# An antibody Fv against a Kaistia DUF982 protein

The surface covered by the binder was a largely helical face of a DUF982 domain-containing protein from Kaistia, along with neighboring loops and the N-terminal tail. It mixed nonpolar side chains with polar and charged ones. All structures and binding changes here came from a computational model of the interface, and none was measured.

Target sequence: MLDNMGDEFKPVHVWITAGTTQVVGDVVRAAEILLKHWPAEFANTDLHNAARLACLEAWQDDGEISAARDSFHAAAQEAGILAPDEVRPTRGTDPRRRRAPRRG

Starting Fv: VH: EVKLVESGGGLVKLGGSLKLSCAASGFTFDNDVLSWVRQTPEKRLELVAAIYLDFGRTYYPDTVKGLFTISRDNAKNTLYLQMSRLKSEDTALYYCTRTDEEFPFALIFDYWGQGTSVTVSS VL: DIVLTQSTSSLSASLGDRVTITCRASQDISNYLSWYQQRPDGTVKLLIYYASSLHSGVPSRFSGSGSGTDYSLTITNLEQEDIATYFCQQHYKGRSYTFGGGTKLEIK

Backbone model:
């Protein structure tokens, strides 16, 4: 039985370690990454804290699941860990490389 | 090592008030969710309050909402439960519990104190 | 609220036996279920979280299984120290955190 994960949302793909991606499709997994796997340079920024709060509120049914997803996506983009939505690497793609954010 | 020591229980008259304390040590008090769980004379377990580290959010079941107040004093590493307008149904053994920050949101009680007994008499 | 039913309130078994304690939820709780052991002296320990994950320091003879509404705690090679009452607890959504009624295990 897959996909029975309360508080699911449209997946966000992130790089956890060099060359490794994760598919984040629910509020609990998003919170886990925000707490345990977040790049230190981007911890406790306004976006990181907003994402943590939005996930808690969605979990308690005091906030929208879509707001939690959008806040997580924004924090991941700031942290430079946002990955493409593709579900498998191609031969021309090295999944072990971490994607650095572009300036600006 | 994690250590939770409850105090403040005792005999209290119907309609009275009582404040429980839980002294915590052996972990970073500021990062964990803290809760009060009670066990009735019929041996049923009930969560009665939780306080989250982040954002001051709390949880109360409807049976005690507006009657119990959970609070924490991070400087003293102490959790409190203020109980008001006590009823016979509030007679129980009150446990202080912790949820490690490793378990986001989930109230998974990985450490329990020994409990402090509250008896509400008519 | 989500009701957890432990249909067996008391259970007797022999040393070395395999026992299974069940917990049924009134709705799908997506594996957000924990198991606790309360010893006769009142000491409470977490055994299993997320339905099947073994908590640190818990003997491997304890295991959890199930999904949806139906969950089980299994104890193999039963030992004298396993005399206790076992409770399930759900933490699905931040609005309800209920316990089962408990299953008391005795060694005969």
């Amino acid at each position: 039985m897959l996909d029975n994960m309360g508080d699911e949302f449209k997946p966000v793909h992130v790089w956890i370690t060099a060359g490794t991606t994760q598919v984040v499709g629910d509020v609990v997994r998003a919170a886990e990454i925000l707490l345990k796997h977040w790049p230190a340079e981007f911890a406790n920024t306004d976006l990181h804290n907003a994402a943590r709060l939005a996930c808690l509120e969605a979990w308690q049914d005091d906030g929208e699941i879509s707001a939690a997803r959008d806040s997580f996506h924004a924090a991941a983009q700031e942290a430079g860990i946002l990955a493409p939505d593709e579900v498998r690497p191609t031969r021309g793609t090295d999944p072990r490389r971490r994607r650095a954010p572009r300036r600006g | 090592e994690v250590k939770l020591v409850e105090s403040g229980g005792g005999l209290v008259k119907l309609g009275g008030s009582l404040k429980l304390s839980c002294a915590a040590s052996g972990f970073t008090f500021d990062n964990d969710v803290l809760s009060w769980v009670r066990q009735t004379p019929e041996k049923r377990l009930e969560l009665v309050a939780a306080i989250y580290l982040d954002f001051g959010r709390t949880y109360y079941p409807d049976t005690v909402k507006g009657l119990f107040t959970i609070s924490r004093d991070n400087a003293k590493n102490t959790l409190y439960l203020q109980m008001s307008r006590l009823k016979s149904e509030d007679t129980a053994l009150y446990y202080c519990t912790r949820t490690d920050e490793e378990f986001p949101f989930a109230l998974i009680f990985d450490y329990w104190g020994q409990g402090t007994s509250v008896t509400v008499s008519s | 609220d989500i009701v957890l039913t432990q249909s067996t309130s008391s259970l007797s078994a022999s040393l070395g036996d395999r026992v299974t304690i069940t917990c049924r939820a009134s709705q799908d709780i997506s594996n957000y279920l924990s198991w606790y052991q309360q010893r006769p002296d009142g000491t409470v320990k977490l055994l299993i979280y997320y339905a099947s994950s073994l908590h640190s320091g818990v003997p491997s003879r304890f295991s959890g299984s199930g999904s949806g509404t139906d969950y089980s705690l299994t104890i193999t090679n039963l030992e004298q120290e396993d005399i206790a009452t076992y409770f399930c607890q759900q933490h699905y959504k931040g609005r309800s955190y209920t316990f089962g009624g408990g299953t008391k295990l005795e060694i005969k």

HC and LC denote the binder's heavy and light chains, numbered sequentially along each chain rather than by an antibody scheme. Each candidate was built on the best design so far and compared with it.

## The light-chain loops and CDR-H3

Computationally, the candidate carrying LC Tyr32Met, Lys93Arg and Arg95Tyr bound less favorably than the starting design. Neither had a reliable placement on the target, so contacts could not explain the difference. The changes were dropped.

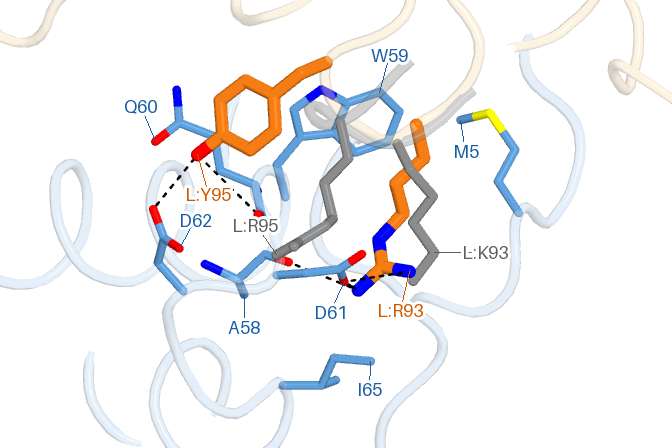
LC Lys93Arg and Arg95Tyr near target Trp59, Gln60 and Asp61, with old side chains gray, new ones orange and target residues blue. Dashes in these pictures mark polar contacts in a single prediction; the description keeps to bonds found in a majority of the models.

With HC Phe105Tyr, LC Ser30Pro and LC Tyr92Asp applied, predicted binding was roughly maintained. The model still could not settle on a binding position, and the starting design stayed.

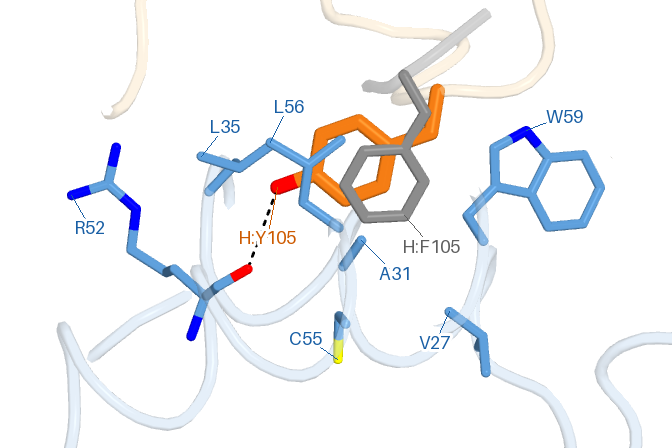
HC Phe105Tyr near target Ala31, Leu56 and Trp59.

## CDR-H2 and CDR-L3 around target residues 56 to 62

With HC Arg57Lys in place, predicted binding rose, and a credible pose emerged. The CDR-H2 lysine lay against target Leu56 and formed a salt bridge with target Asp62. Both residues are positive, so the advantage may have come from lysine's slimmer tip fitting better, though the arginine offered no reliable pose for comparison. The change was kept.

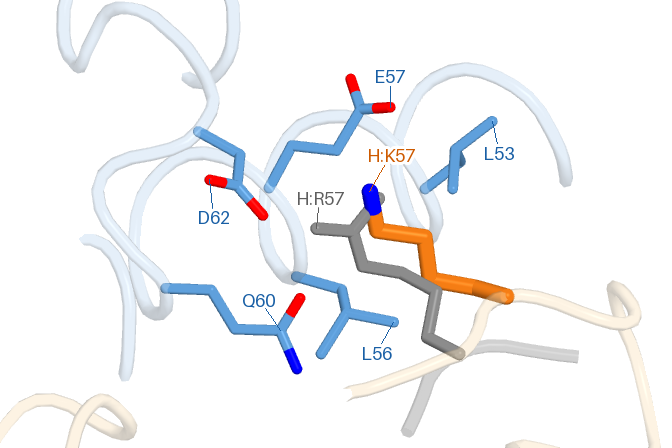
HC Arg57Lys beside target Leu56, Glu57 and Asp62.

Against the best design so far, the LC Arg95Leu variant tied on predicted affinity. The CDR-L3 arginine had rested on target Gln60 and Asp61, hydrogen bonding to the former's backbone and pairing with the latter's charge. Leucine retained only the Gln60 packing, while LC Gly94 gained a backbone hydrogen bond to target Trp59, possibly in compensation. Arginine stayed.

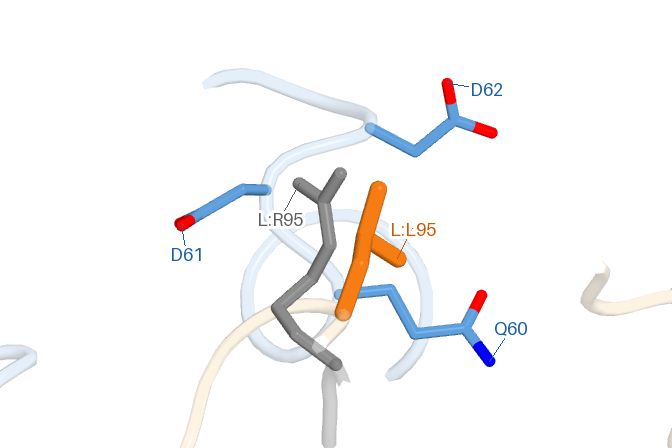
LC Arg95Leu beside target Gln60, Asp61 and Asp62.

LC Arg95Met was likewise predicted to be affinity-neutral and was not kept. Methionine only grazed target Asp61, while HC Lys57 gained packing on target Gln60. Two uncharged replacements had now been tolerated, suggesting that the arginine's salt bridge added little at this stage.

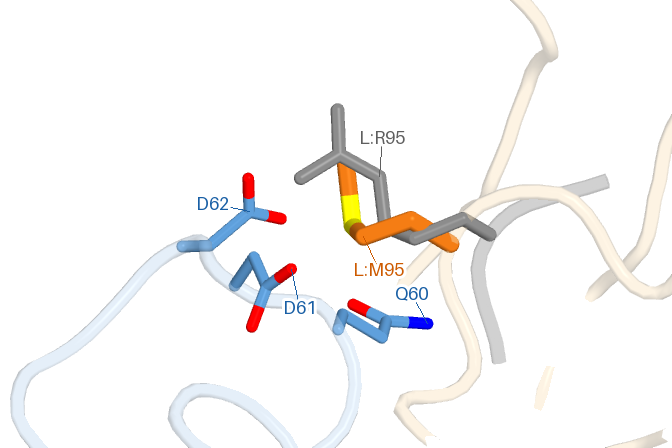
LC Arg95Met near target Gln60 and Asp61.

Computationally, the binder carrying LC Lys93Trp bound comparably to the best design so far. It traded a salt bridge with target Asp7 for packing on target Asn4, Gly6 and Trp59 and hydrogen bonds to the backbone of target Ala58 and Trp59. HC Lys57 also gained a hydrogen bond to target Gln60. More contact brought no evident benefit, and lysine remained.

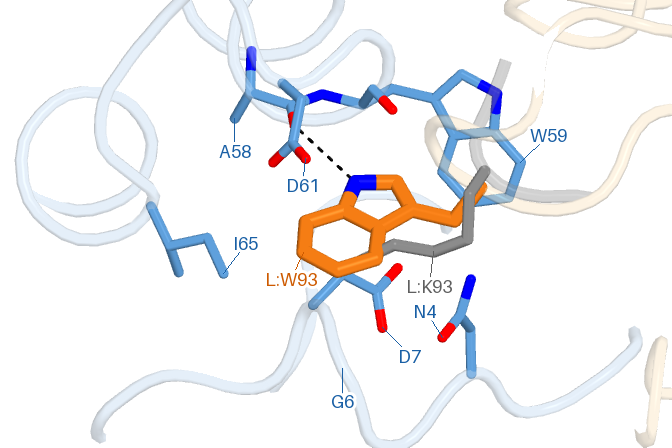
LC Lys93Trp among target Asn4, Asp7 and Trp59.

## The helical face and the N-terminal tail

With HC Phe55Leu, Pro104Phe and Phe105Asp applied, predicted binding was enhanced. In CDR-H3, HC Pro104 had contacted only target Leu35, whereas phenylalanine spread across target Met1, Ala31, Glu32, Leu35 and Lys36. HC Phe105 had covered target Ala31, Cys55, Leu56 and Trp59. The aspartate instead lay against target Met1, Val28 and Trp59, with a backbone hydrogen bond to Trp59. HC Leu55 kept its predecessor's contact with target Arg52 but lost target Asn49.

Moving the aromatic ring one position along the loop may have suited this partly nonpolar face, but no change was tested alone. All three were carried forward.

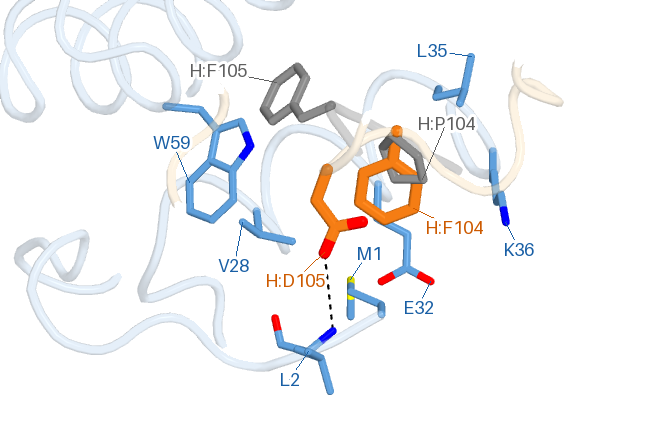
HC Pro104Phe and Phe105Asp near target Val28, Glu32, Leu35 and Trp59.

With LC Ser30Ala in place, modelled binding stayed level. Serine and alanine both merely brushed target Leu2, so the hydroxyl of this CDR-L1 residue apparently mattered little. Serine was retained.

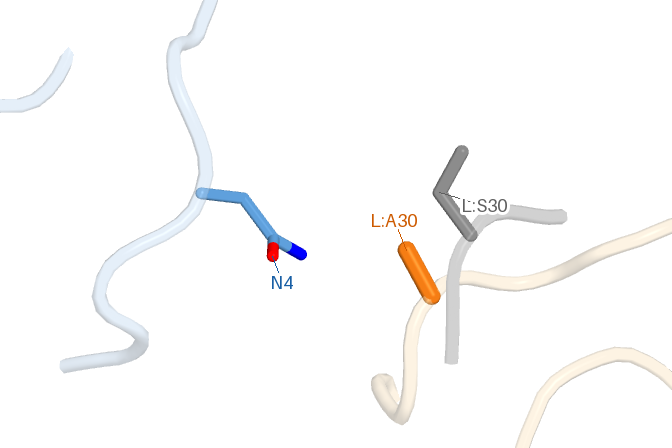
LC Ser30Ala near target Asn4.

Against the best design so far, the variant with HC Asp54Glu, HC Phe104Trp and LC Tyr92Phe won on predicted affinity. HC Trp104 sat against target Val28, Ala31 and Trp59 and hydrogen bonded to target Glu32, which phenylalanine's ring, lacking an NH, could not do. HC Glu54 exchanged a salt bridge with target Arg52 for a hydrogen bond to target Asn49. LC Phe92 reached target Met5, where tyrosine had made no lasting contact.

Elsewhere, HC Lys57 gained a salt bridge with target Glu57 and HC Glu101 met target Leu35, while HC Tyr52 and Lys57 lost their hydrogen bonds to target Gln60. The changes were kept together, their individual contributions unresolved.

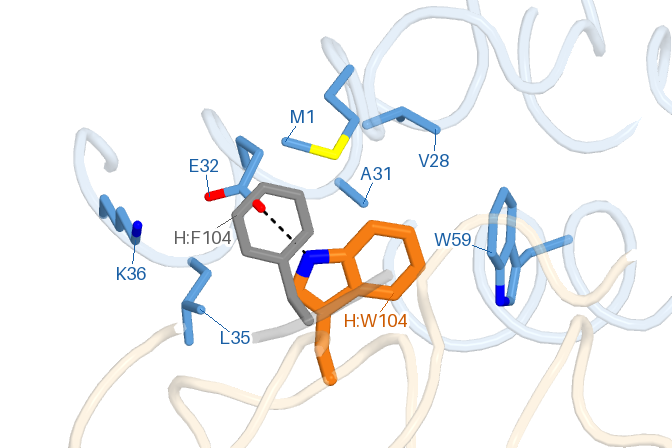
HC Phe104Trp among target Val28, Ala31, Glu32 and Trp59.

LC Ser30Ala, tried on this new background, was again predicted to be affinity-neutral. Serine's packing on target Met5 gave way to a glancing contact with target Leu2, at no apparent cost. The change was not adopted.

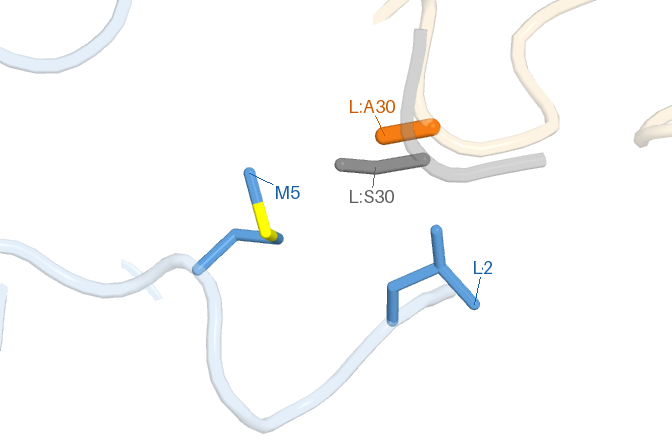
LC Ser30Ala near target Leu2 and Met5.

Computationally, the binder carrying LC Tyr50Leu bound far less favorably than the best design so far. The CDR-L2 tyrosine had rested on target Leu2, but leucine made no stable contact. LC Tyr32 also lost target Leu2, although HC Trp104 gained target Leu56. The broad ring probably supported the target's tail in a way that a shorter, branched side chain could not. Tyrosine stayed.

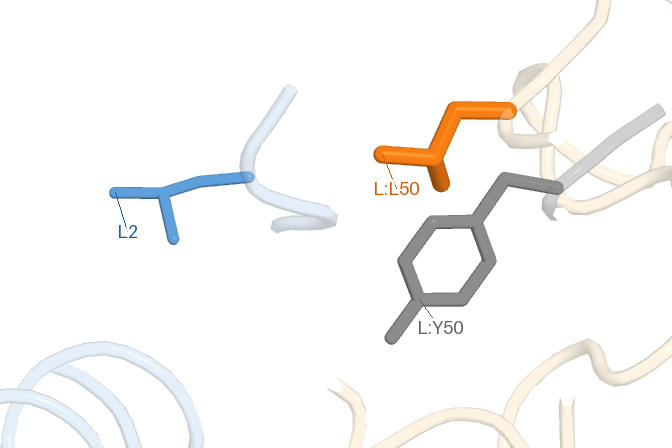
LC Tyr50Leu near target Leu2.

With the reversion LC Phe92Tyr applied, predicted binding was maintained despite the loss of packing on target Met5. This suggested that the earlier gain had owed more to the accompanying HC changes. Phenylalanine remained.

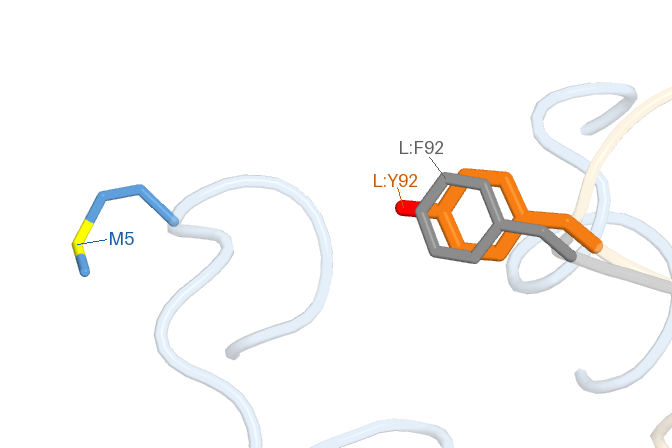
LC Phe92Tyr near target Met5.

With HC Glu102Met in place, computed binding stayed level. Glutamate had only skimmed target Leu35, and methionine skimmed target Met1 and Leu35. This CDR-H3 position seemed too peripheral for a nonpolar side chain to help, and glutamate stayed.

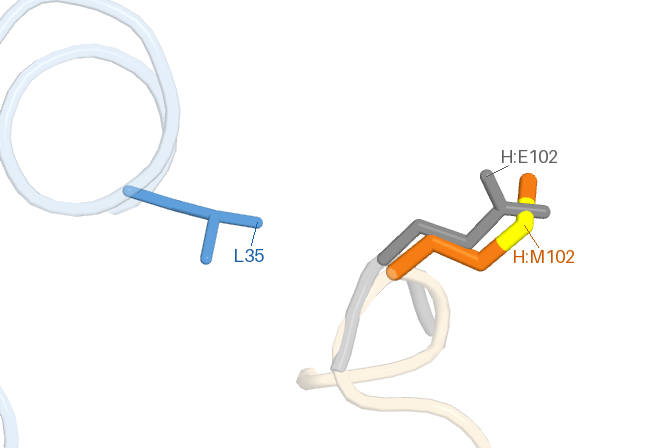
HC Glu102Met near target Leu35.

## CDR-L3 and the heavy-chain loops

Against the best design so far, the LC His91Asn variant won on predicted affinity and was kept. Neither residue made a persistent target contact, but HC Tyr52 regained its hydrogen bond to target Gln60. The smaller side chain may have let neighboring loops settle differently, although the contacts did not establish a mechanism.

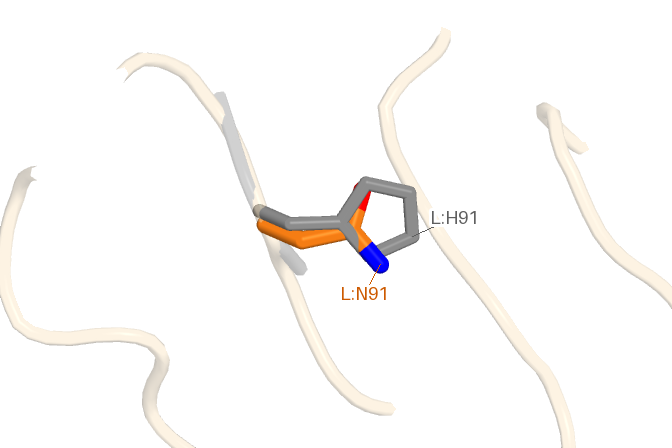
LC His91Asn, with no target residue close enough to be drawn.

The combination of HC Trp104Phe, LC Ser30Ala and LC Phe92Tyr was predicted to be affinity-neutral. HC Phe104 lost the hydrogen bond to target Glu32 and shifted from target Val28 and Trp59 toward Met1, Leu35 and Lys36. The LC positions had been out of steady contact, but Tyr92 now met target Trp59 and Ala30 brushed the tail. HC Glu54 switched from target Asn49 to Arg52, and HC Lys57 swapped its salt bridge with target Glu57 for a hydrogen bond to target Gln60. Either aromatic residue thus seemed workable at HC 104. The set was not adopted.

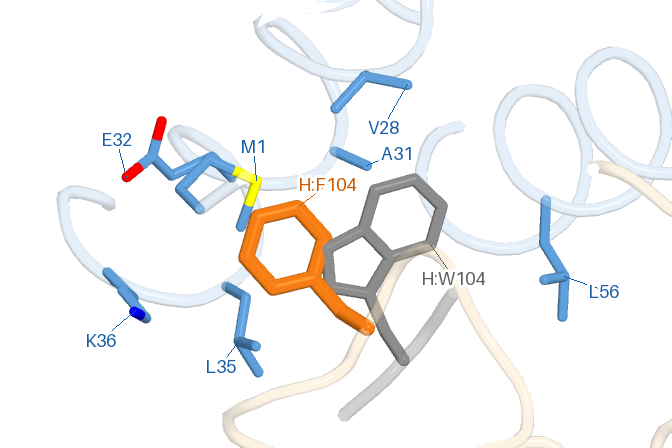
HC Trp104Phe near target Ala31, Glu32, Leu35 and Lys36.

Computationally, the binder carrying HC Asp105His, LC Arg95Tyr and LC Tyr97Phe bound far less favorably than the best design so far. HC His105 kept the backbone hydrogen bond to target Trp59 but contacted target Val28 instead of Leu2. LC Tyr95 replaced the salt bridge to target Asp61 with packing on target Gln60 and Asp62 and a hydrogen bond to Asp62. LC Phe97 lost a faint contact with target Gln60.

Hydrogen bonds from HC Glu54 to target Asn49 and from HC Trp104 to target Glu32 also disappeared, as did LC Tyr50's packing on target Met1. The disturbance was widespread and could not be assigned to one change. All were discarded.

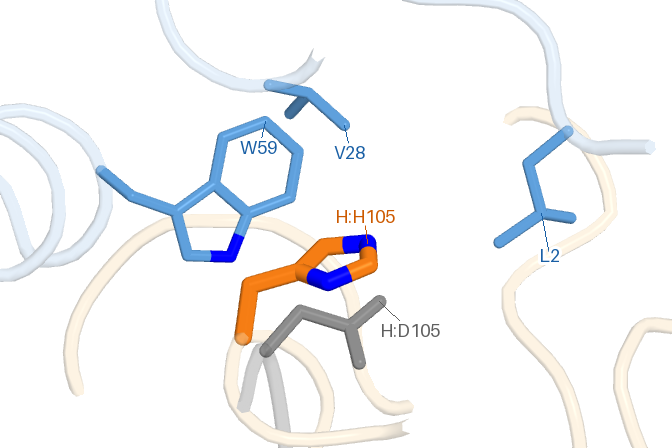
HC Asp105His near target Leu2, Val28 and Trp59.

With HC Lys57Leu applied, predicted binding was greatly reduced. Leucine preserved the packing on target Leu53, Leu56 and Glu57 but could not form lysine's salt bridges with target Glu57 and Asp62. HC Asn31, Tyr52 and Glu54 also lost hydrogen bonds, and new contacts from HC Glu54, Glu102 and Trp104 did not make up the difference. This site appeared to need a positive tip as well as a nonpolar stem, so lysine stayed.

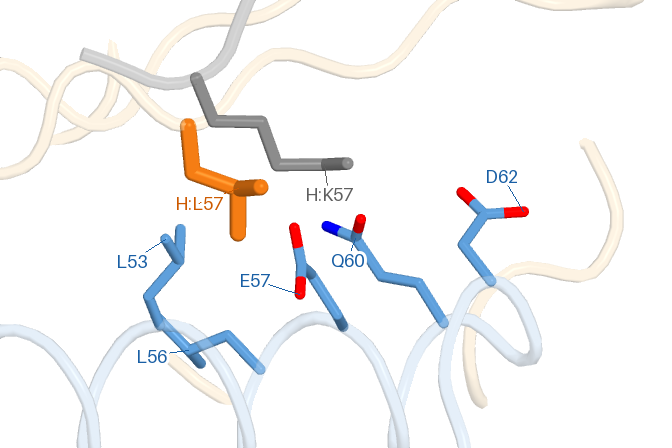
HC Lys57Leu among target Leu53, Leu56, Glu57 and Asp62.

With HC Tyr52Phe, Asp100Glu and Trp104Gly in place, predicted binding fell sharply, and no dependable pose remained. HC Tyr52 had lain against target Leu56 and hydrogen bonded to target Gln60, while HC Asp100 had made no regular contact. Glycine removed the whole ring that had covered target Val28, Ala31, Glu32 and Trp59. That was a plausible cause, but the missing tyrosine hydroxyl or the longer acid could also have contributed. The changes were dropped.

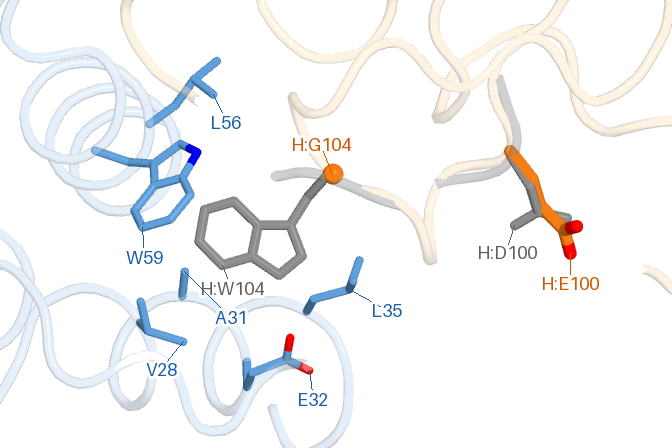
HC Trp104Gly and Asp100Glu, laid onto the earlier design's pose, near target Val28, Ala31, Glu32 and Trp59.

## The whole interface

The best design overall carried HC Asp54Glu, Phe55Leu, Arg57Lys, Pro104Trp and Phe105Asp, with LC His91Asn and Tyr92Phe. It was predicted to bind far better than the start, with moderate confidence in the modelled interface.

Final Fv: VH: EVKLVESGGGLVKLGGSLKLSCAASGFTFDNDVLSWVRQTPEKRLELVAAIYLELGKTYYPDTVKGLFTISRDNAKNTLYLQMSRLKSEDTALYYCTRTDEEFWDALIFDYWGQGTSVTVSS VL: DIVLTQSTSSLSASLGDRVTITCRASQDISNYLSWYQQRPDGTVKLLIYYASSLHSGVPSRFSGSGSGTDYSLTITNLEQEDIATYFCQQNFKGRSYTFGGGTKLEIK

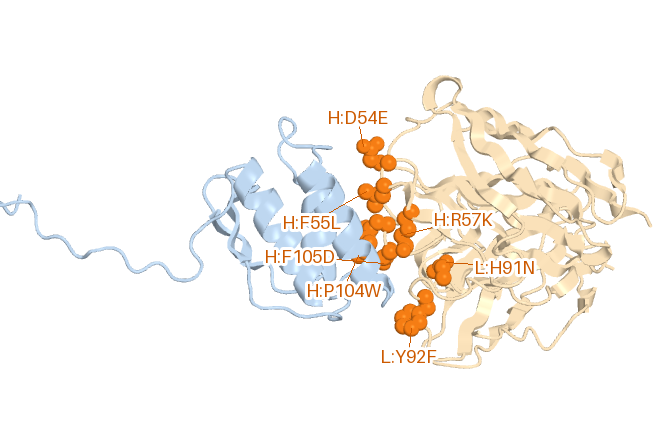
The whole final complex, with the target pale blue, the binder pale orange and side chains that differ from the start as orange spheres.

The predictions favored lysine at HC 57, its stem against target Leu53 and Leu56 and its charge beside target Glu57 and Asp62. Both leucine and the original arginine fared worse. They also favored tyrosine at LC 50, against the target's tail, and tryptophan or phenylalanine at HC 104, over target Ala31 and Glu32. Asparagine was preferred to histidine at LC 91, apparently through an indirect effect.

Support was less direct for HC Tyr52 at target Gln60, HC Glu54 and Leu55 near target Asn49, and HC Asp105 at target Trp59, since these were only changed in groups. LC 30, 92, 93 and 95 and HC 102 tolerated the single changes tried. Above all, the predictions argued against removing the charge at HC 57, losing the ring at LC 50, or stripping HC 104 of its ring along with HC Tyr52 of its hydroxyl.